# Heavy- and light-chain mutations against a DUF1127 protein from Rhodobacterales

Target, a DUF1127 domain-containing protein from Rhodobacterales (possibly one domain of it): MAYYNDVAQRSDLVERILGTAARLFEAAAERRAQQRIYRTTLTELNALSNRELADLGLHRSELKRVAWESAQDVAA

Starting design, an antibody Fv with heavy and light variable domains: VH: QVQLVQSGAEVKETGESLNISCKVSGNNVLQSYVSWVRQMPGNGLEWMGRILIFFSGKNYRPSFQGHVTISADKSTSTAYLQWRSLKASDTAMYYCARSDLREILRRGGGKPLEIWGQGTMVTVSS VL: EIVMTQSPLTLPVTPGAPASISCRSSQSLLKSKGKNLLDWYLQKPGQSPQLLIYLASKRASGVPDRFSGSGSGTDFTLKISRVEAEDVGVYYCMQSLELPDFGQGTRLEIK

Here is the predicted structure of the unmutated complex.
């Protein structure tokens, strides 16, 4: 009985560690995807003229915030 | 799949206020530019203005500026078109339509109205 | 403001025949990188408008390939290779180079 309980307890711990590692990996991958979208979006916004930005209702001082907000919605 | 669902038809009198809504549902809805388009009875389409849902950035056609207010609530992904004091000439069908910010950028500036709401008929009696 | 002029205003077409609608802008819609910021919409009777063509020539999702757009600068054309009954409605061009302007519309009718 003690042998079975110890094995089950170690197996349970290993599963929790692997599950935590998987969640951390997924979170890191999502952050990297968001950062790629942020940089791409900001580069594209910065390439626009002030007139083009005004036609979108935006000012150049807002572009980092807009790019960051846009990147938060990472959908498949 | 993104959908735009507008509030129901309105029958009003001149001088009354009105607020009509356009809810954007689906994926990537926060990046929506929502345009408002008026169609007076028997007439063509008139673009009125637009707003970026997650942001305060908006534009008006000058002829509508001051007469209507466009606003949004990003927590509900809803855009609004508001009149403080309706005129008989405000009798029209009002559509909302969506453009996606990232697609505008990817396409090199094209801002097509890709998805349309069902329309809200507003009737203003004098 | 960019004035958008469509012709014809009414277009009767025999079923199965081709149709062609013209849109002319008061200013060039050609942006850097060769993009023409001109869209086409169809409003069928009793329905909301729907996007057909964007960037002058690109078909929107779900639009049949009998619809095509062409043109550059100030002169644009929408073509329907074989008109079907479901194509009846009012066609609008729209510029999106700045604050959008619609053309006045072309009513396509089956004769």
């Amino acid at each position: 009985m003690a042998y079975y309980n110890d094995v089950a307890q170690r197996s349970d711990l290993v599963e929790r560690i692997l599950g935590t590692a998987a969640r951390l990996f997924e979170a890191a991958a999502e952050r990297r995807a968001q950062q790629r979208i942020y940089r791409t979006t900001l580069t594209e916004l910065n390439a626009l003229s002030n007139r083009e930005l005004a036609d979108l209702g935006l000012h150049r001082s807002e572009l980092k915030r807009v790019a960051w907000e846009s990147a938060q919605d990472v959908a498949a | 799949q993104v959908q735009l669902v507008q509030s129901g038809a309105e029958v009003k009198e001149t001088g009354e206020s009105l607020n009509i809504s356009c809810k954007v549902s689906g994926n990537n809805v926060l990046q929506s530019y929502v345009s408002w388009v008026r169609q007076m009875p028997g007439n063509g389409l008139e673009w009125m203005g637009r707003i970026l849902i997650f942001f305060s950035g908006k534009n008006y056609r000058p002829s509508f500026q001051g007469h209507v207010t466009i606003s949004a609530d990003k927590s509900t992904s809803t855009a609004y078109l508001q009149w403080r004091s309706l005129k008989a000439s405000d009798t029209a069908m009002y559509y909302c339509a969506r453009s996606d910010l990232r697609e505008i950028l990817r396409r090199g500036g094209g801002k097509p109205l890709e998805i349309w709401g069902q329309g809200t008929m507003v009737t203003v009696s004098s | 403001e960019i004035v958008m002029t469509q012709s014809p205003l009414t277009l009767p077409v025999t079923p199965g025949a081709p149709a062609s609608i013209s849109c002319r802008s008061s200013q060039s819609l050609l942006k850097s990188k060769g993009k023409n910021l001109l869209d086409w919409y169809l409003q069928k009777p009793g329905q909301s408008p729907q996007l057909l063509i964007y960037l002058a020539s690109k078909r929107a999702s779900g639009v049949p390939d009998r619809f095509s757009g062409s043109g550059s600068g100030t002169d644009f054309t929408l073509k329907i290779s074989r008109v079907e009954a479901e194509d009846v409605g009012v066609y609008y061009c729209m510029q999106s180079l700045e604050l959008p302007d619609f053309g006045q519309g072309t009513r396509l009718e089956i004769k």

Every structure and binding effect described here was computed; none was measured, and whether any of these designs really binds is unknown. Antibody residues are numbered sequentially along each chain.

The modelled site lies on the target's helices and the loops beside them. Leu45, Leu56, Leu58 and Val66 offer greasy surface, while Glu44, Glu52, Asp55, Glu62 and Glu69 supply negative charge. Ser70 and the loop residues Asp73 to Ala75 form one edge. In the starting model, heavy Tyr33 sat on target Leu56, heavy Phe54 and Phe55 covered the area around Val66, and heavy Arg50 and Asn59 bonded to the backbone near Asp55. Heavy Arg102 reached Ile37 and Ser70, heavy Leu105 lay against Glu44 and Leu45, and light Lys31 paired with Glu52.

## 1. Heavy N28G

Replacing heavy Asn28 with glycine, in the first heavy-chain loop, was strongly disfavored by the calculation, and the working design stayed as it was. Asn28 had rested against target Ala75 at the edge of the site. Glycine has no side chain to make that contact, which may have contributed. The variant's placement was too uncertain to say more.

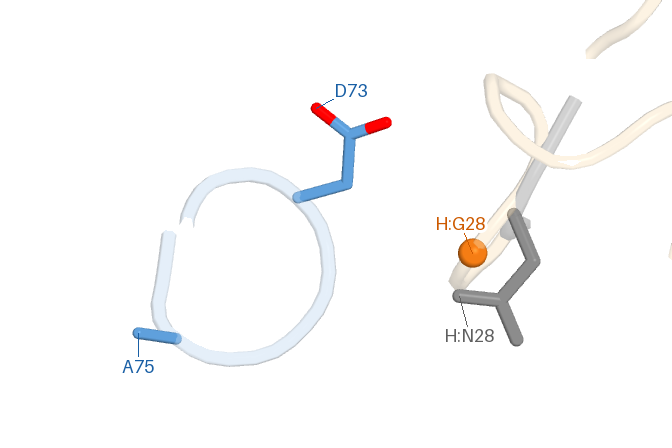
Heavy N28G near target Asp73 and Ala75, with the old side chain gray, the new one orange and the target's residues blue. Dashes in these pictures mark polar contacts in a single prediction; the text goes by what most predictions agree on, which may be fewer bonds.

## 2. Heavy G57Y

With the mutation of heavy Gly57 to tyrosine, in the second heavy-chain loop, the variant was predicted to bind far worse, so it was not carried forward. Heavy Gly57 had only grazed the target's own Gly57. Tyrosine is much larger, and a likely reason is that this close spot had little room for it. No reliable pose emerged to test that idea.

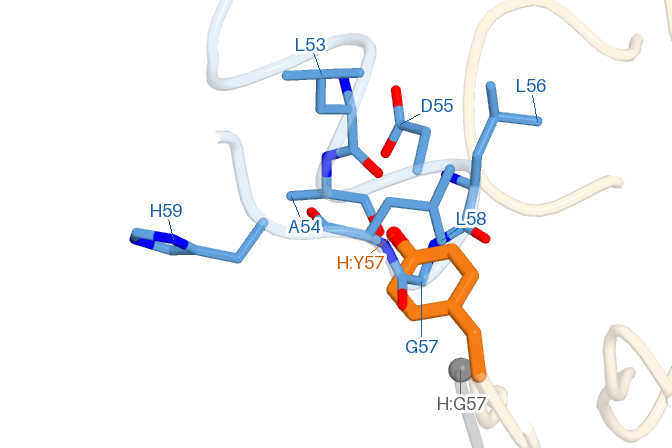
Heavy G57Y laid onto the earlier design's pose, near target Leu53 to His59.

## 3. Heavy Y33F

Heavy Tyr33, in the first heavy-chain loop, became phenylalanine, and the predicted effect was positive; this variant became the working design. Tyr33 had packed against target Leu56 while its side chain hydrogen-bonded to that residue's backbone. Phe33 gave up the bond but kept the packing, and heavy Gln31 gained contact with Asp73. The result suggests that a fully nonpolar ring suits Leu56 at least as well as one carrying a hydroxyl.

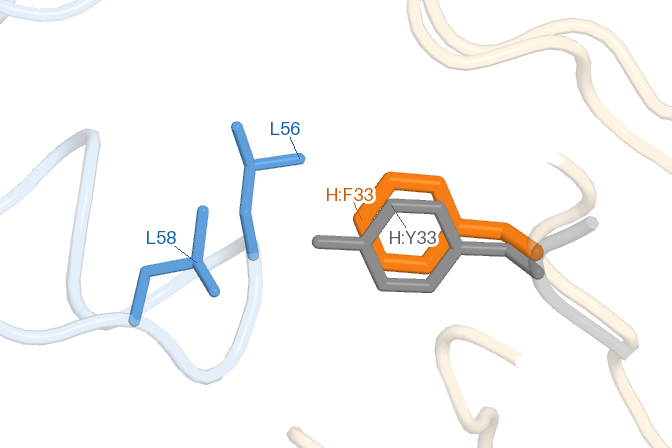
Heavy Y33F near target Leu56 and Leu58.

## 4. Heavy R102Y

Exchanging heavy Arg102 for tyrosine, in the third heavy-chain loop, made the modelled interface deteriorate sharply, and the working design was kept. The arginine side chain had hydrogen-bonded to the backbone of target Ser70. Tyr102 held no lasting contact with the target, although light Lys31 now lay against Glu52. Tyrosine lacks arginine's positive charge and long, flexible reach, which probably explains the lost anchor.

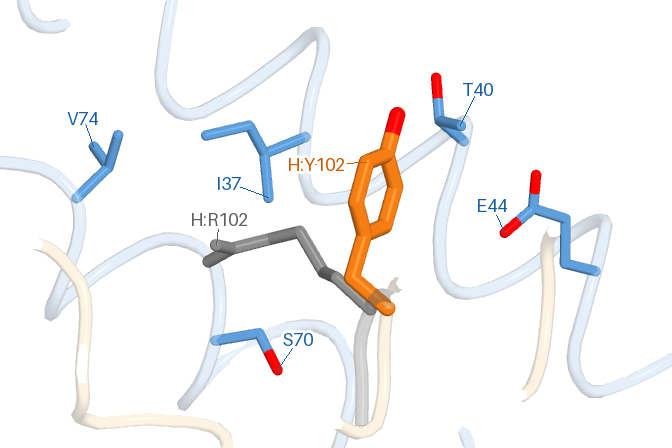
Heavy R102Y near target Ile37, Thr40, Glu44, Ser70 and Val74.

## 5. Heavy F54I/L105G

This variant combined F54I in the second heavy-chain loop with L105G in the third. It was predicted to bind far worse, and neither mutation was retained. Phe54 had covered target Val66, Glu69 and Ser70, while Leu105 had packed on Glu44 and Leu45. Together the changes removed nonpolar bulk from both places, a plausible cause of the loss. The pose was unreliable, and the pair cannot be separated here.

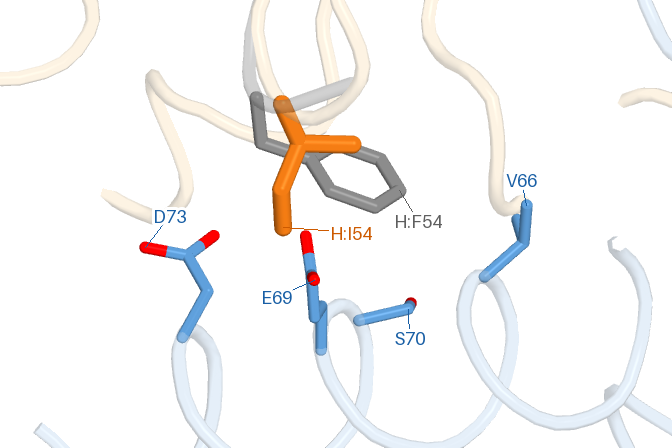
Heavy F54I laid onto the earlier design's pose, near target Val66, Glu69, Ser70 and Asp73.

## 6. Heavy V29T

Heavy Val29, in the first heavy-chain loop, was changed to threonine; the calculation saw essentially no difference, and the working design did not change. Both side chains came only marginally close to target Asp73, which fits a neutral result. Heavy Gln31 lost its packing on Asp73, apparently at little predicted cost.

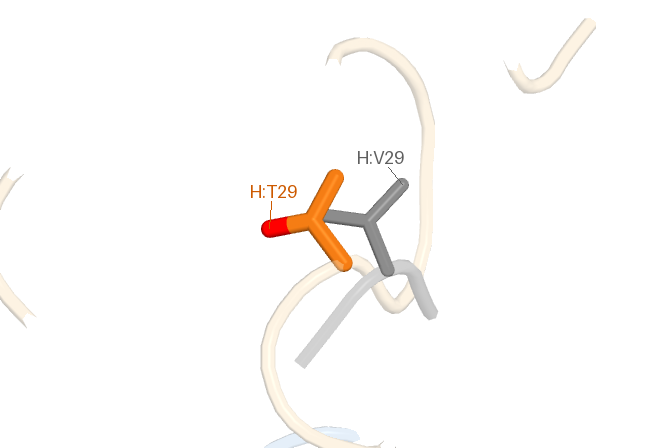
Heavy V29T, with no target residue close enough to be drawn.

## 7. Heavy Q31H

Histidine in place of heavy Gln31, again in the first heavy-chain loop, was heavily disfavored by the calculation, leaving the working design in place. Gln31 had hydrogen-bonded to target Ser70 and Asp73 and packed on Asp73. Histidine is also polar, but its ring differs in shape from glutamine's flexible amide, so it may not have met the same partners. The model gave no dependable position for it.

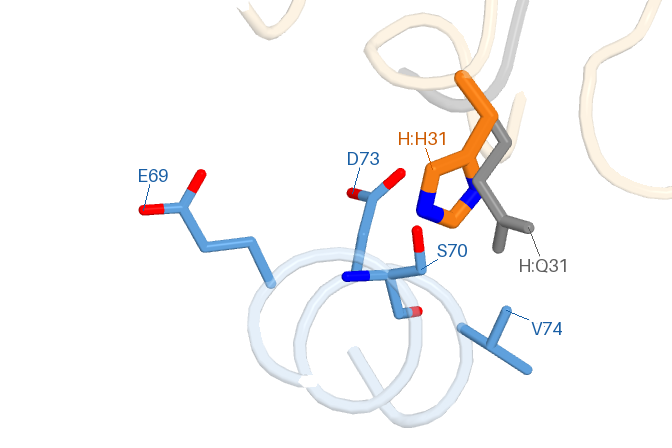
Heavy Q31H near target Glu69, Ser70, Asp73 and Val74.

## 8. Heavy L52F/G57I

Both mutations, L52F and G57I, fell in the second heavy-chain loop. Predicted binding was far worse, and the variant was set aside. Leu52 had been only close to target Leu58, and heavy Gly57 just touched Leu56 and Gly57. Each replacement was larger, so crowding is a reasonable suspicion, but the placement was uncertain and the two effects cannot be told apart.

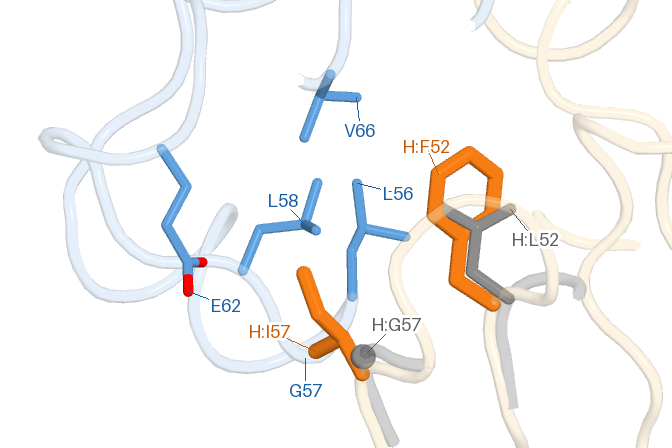
Heavy L52F/G57I laid onto the earlier design's pose, near target Leu56, Gly57, Leu58, Glu62 and Val66.

## 9. Light L99G

Here the third light-chain loop was altered, with light Leu99 becoming glycine. The modelled interface improved, and the variant became the working design. Leu99 had made only marginal contact with target Asp55; Gly99 hydrogen-bonded to it through its own backbone. Heavy Arg50 also gained a salt bridge with Asp55, and heavy Asn59 shifted its bonding from the backbone of Ala54 and Gly57 to that of Asp55. Removing a nonpolar side chain beside a charged residue probably helped.

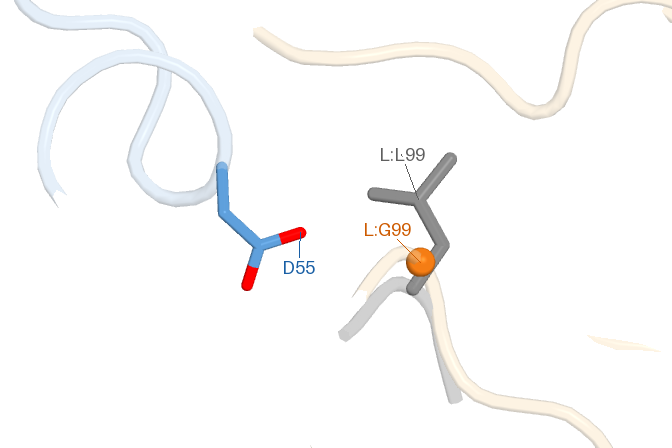
Light L99G near target Asp55.

## 10. Heavy F33L

When heavy Phe33 was changed to leucine, the predicted effect was strongly negative, and phenylalanine stayed in the working design. Phe33 had packed firmly on target Leu56, whereas Leu33 only skimmed it. Heavy Gln31 lost its hydrogen bond to Ser70, and heavy Phe54 lost contact with Val66 and Ser70. New packing by heavy Leu52 on Leu58 and by heavy Phe55 on Glu69 did not compensate. Leucine is nonpolar too, so the loss points to the size and flatness of the aromatic ring.

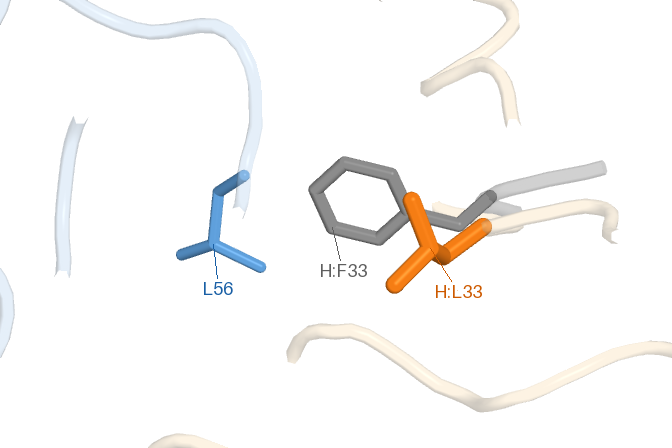
Heavy F33L near target Leu56.

## 11. Heavy F33K and light L97G

This variant joined heavy F33K to light L97G, in the third light-chain loop. The calculation disfavored it by a wide margin, and the working design was unchanged. Phe33 had packed on target Leu56, while light Leu97 had hardly met Asp55. A charged lysine is a poor match for a leucine surface, which may account for much of the loss, but the light-chain change was not isolated and no trustworthy pose resulted.

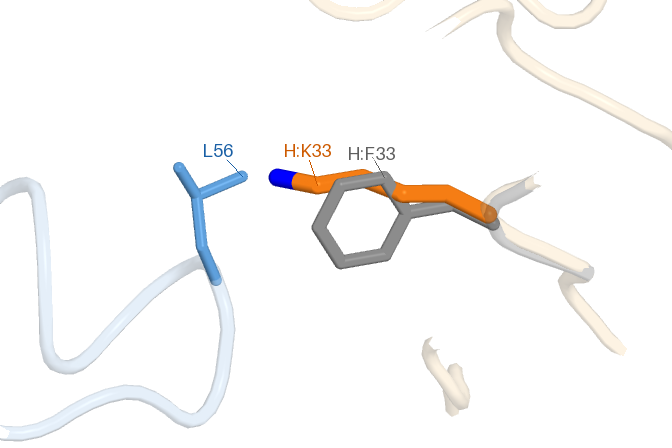
Heavy F33K laid onto the earlier design's pose, near target Leu56.

## 12. Heavy R50P/R102Q

Heavy R50P, in the second loop, was paired with heavy R102Q, in the third. The variant was predicted to bind much worse and was dropped. Gln102 kept the hydrogen bonds to target Thr41 and Ser70 that Arg102 had made. Pro50, however, lost Arg50's salt bridge and hydrogen bond to Asp55, packing on Leu56 instead, and heavy Lys111 lost its own salt bridge with Asp55. Loss of positive charge facing Asp55 is the likeliest reason, though the pair was not separated.

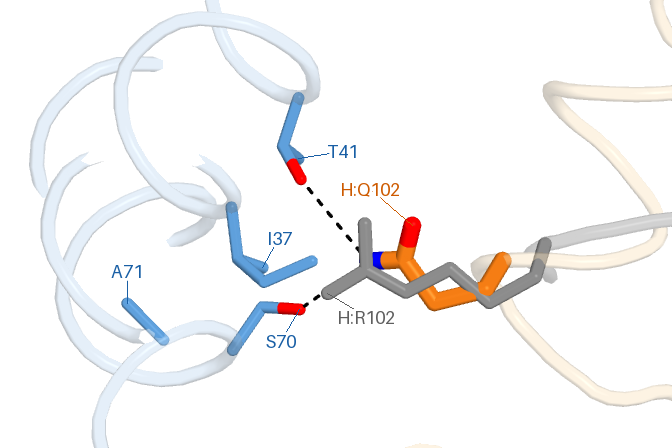
Heavy R102Q near target Ile37, Thr41, Ser70 and Ala71.

## 13. Heavy F55N

Asparagine replaced heavy Phe55 in the second heavy-chain loop, and the modelled interface deteriorated badly; Phe55 was kept. It had spread over target Leu58, Glu62, Arg65 and Val66. Asparagine is smaller and polar, so it probably could not replace that nonpolar cover. Its position was not modelled with confidence.

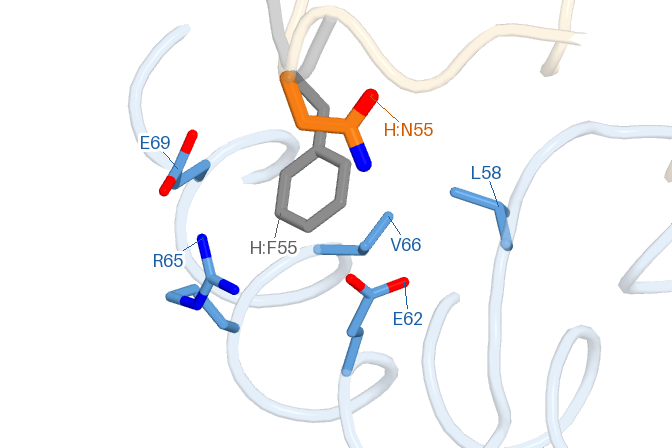
Heavy F55N laid onto the earlier design's pose, near target Leu58, Glu62, Arg65, Val66 and Glu69.

## 14. Heavy F54I/G109L

F54I returned, this time alongside G109L in the third heavy-chain loop. Together they were favored by the calculation, and the variant became the working design. Ile54 still packed on target Val66 and Glu69, and Leu109 reached Leu48 and Glu52, where Gly109 had made no lasting contact. Heavy Leu30 now packed on Ser70, and the backbones of heavy Val29 and Leu30 bonded to Asp73. Heavy Phe55, in turn, lost most of its packing. Leu109's added nonpolar contact may have helped, but neither mutation was tested alone.

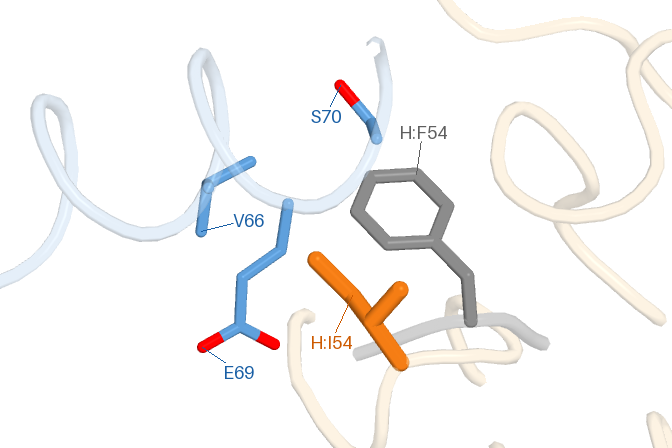
Heavy F54I near target Val66, Glu69 and Ser70.

## 15. Heavy N28G

N28G was tried again, now in the altered setting, and was predicted to bind worse; Asn28 remained. Asn28 had only light contact with target Asp73, Val74 and Ala75, and Gly28 grazed Asp73 alone. The clearer losses were next door: heavy Leu30 and Gln31 let go of Ser70, while Ile54 and Phe55 gained packing. Glycine's greater flexibility may have disturbed the loop.

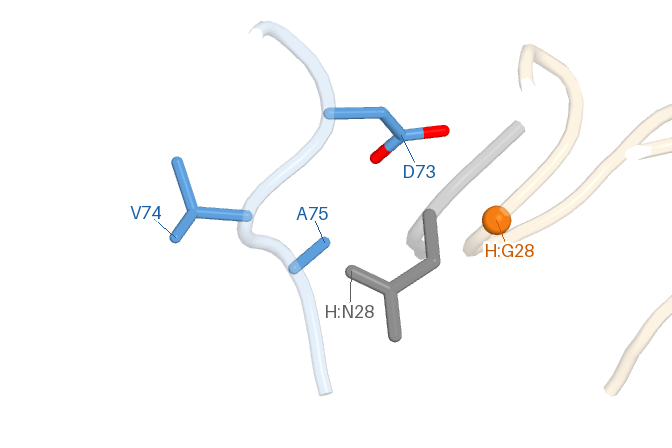
Heavy N28G near target Asp73, Val74 and Ala75.

## 16. Heavy N28G/V29T

With N28G and V29T combined, the predicted effect was negative, and the working design stood. Residue 29 kept its backbone hydrogen bond to target Asp73, but heavy Leu30 and Gln31 again lost Ser70. Phe55 regained packing on Glu62, Arg65 and Val66 without rescuing the prediction. The shared loss at Ser70 is a likely factor, though the variant does not divide the blame.

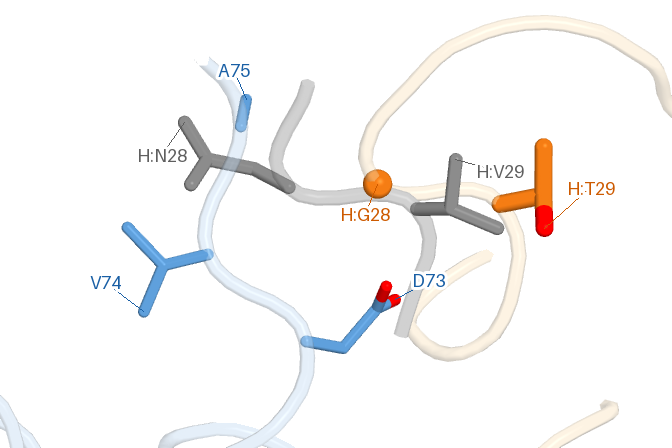
Heavy N28G/V29T near target Asp73, Val74 and Ala75.

## 17. Heavy F55N

Heavy F55N, revisited in this setting, came out about level with the working design and was not adopted. Phe55 now only brushed target Arg65, so there was less to lose. Asn55 hydrogen-bonded to Glu62 and to the backbone of Gly57, which may have offset the contacts that Leu30 and Gln31 lost at Ser70.

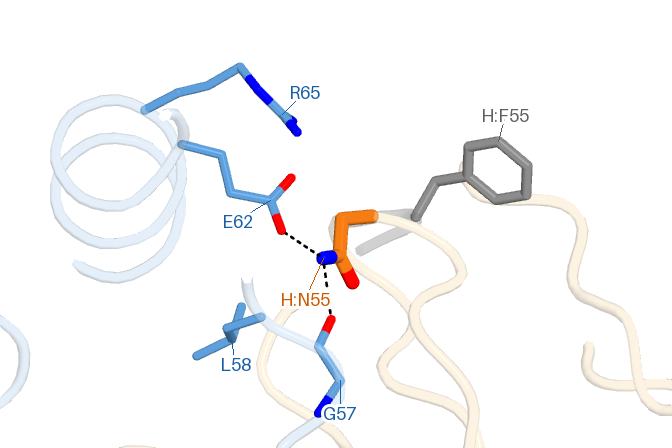
Heavy F55N near target Gly57, Leu58, Glu62 and Arg65.

## 18. Heavy V29T

V29T on its own was disfavored by the calculation this time, and valine was retained. Thr29 preserved the backbone hydrogen bond to target Asp73, so that bond does not explain the result. Heavy Leu30 and Gln31 lost their contacts with Ser70, the more probable source of the decline, despite new packing by Phe55 on Glu62 and Arg65.

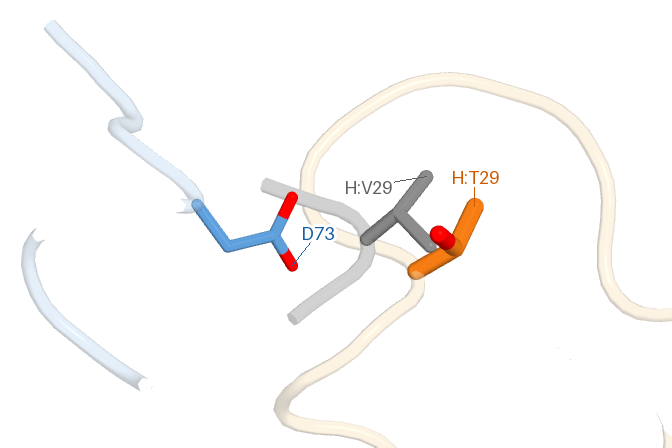
Heavy V29T near target Asp73.

The best design overall was the variant from trial 14, carrying heavy Y33F/F54I/G109L and light L99G. It was predicted to bind far better than the starting design, with moderate confidence in its modelled interface.

Final design: VH: QVQLVQSGAEVKETGESLNISCKVSGNNVLQSFVSWVRQMPGNGLEWMGRILIIFSGKNYRPSFQGHVTISADKSTSTAYLQWRSLKASDTAMYYCARSDLREILRRGLGKPLEIWGQGTMVTVSS VL: EIVMTQSPLTLPVTPGAPASISCRSSQSLLKSKGKNLLDWYLQKPGQSPQLLIYLASKRASGVPDRFSGSGSGTDFTLKISRVEAEDVGVYYCMQSLEGPDFGQGTRLEIK

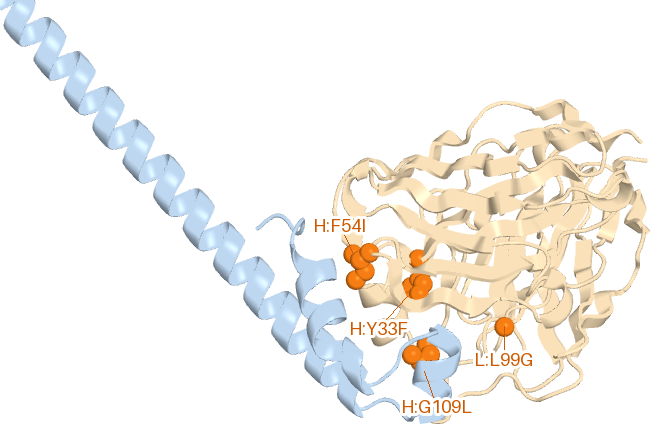
The whole final complex, with the target pale blue, the binder pale orange and the side chains that differ from the start shown as orange spheres.

## What this target wants from a binder

The predictions favor a flat, nonpolar aromatic at heavy 33, against target Leu56. Phenylalanine outranked tyrosine, leucine fell far behind, and lysine failed in a paired change.

Around Asp55, they favor positive charge and a slim light chain. Heavy Arg50 and Lys111 both pair with Asp55 in the final model, and light Gly99 meets it through its backbone. Proline at heavy 50 did badly, but only alongside R102Q. Heavy Arg102 is best kept: tyrosine was much worse, while glutamine was never tested alone.

At the Ser70 and Asp73 edge, the first heavy-chain loop seems to work as a unit. Glutamine at heavy 31 was preferred to histidine, and asparagine at 28 to glycine. Valine at 29 was replaceable by threonine at first, but not in the final setting.

Nonpolar side chains suit the greasy patches: isoleucine at heavy 54 near Val66, leucine at 105 near Leu45 and leucine at 109 near Leu48. The evidence for each comes from paired mutations, and F54I appeared in both a poor pair and a good one. Heavy 55 depends on context, with phenylalanine important while it covered Val66 and asparagine equivalent once it did not. Bulk at heavy 57 is best avoided, since tyrosine did poorly alone and isoleucine did poorly in a pair.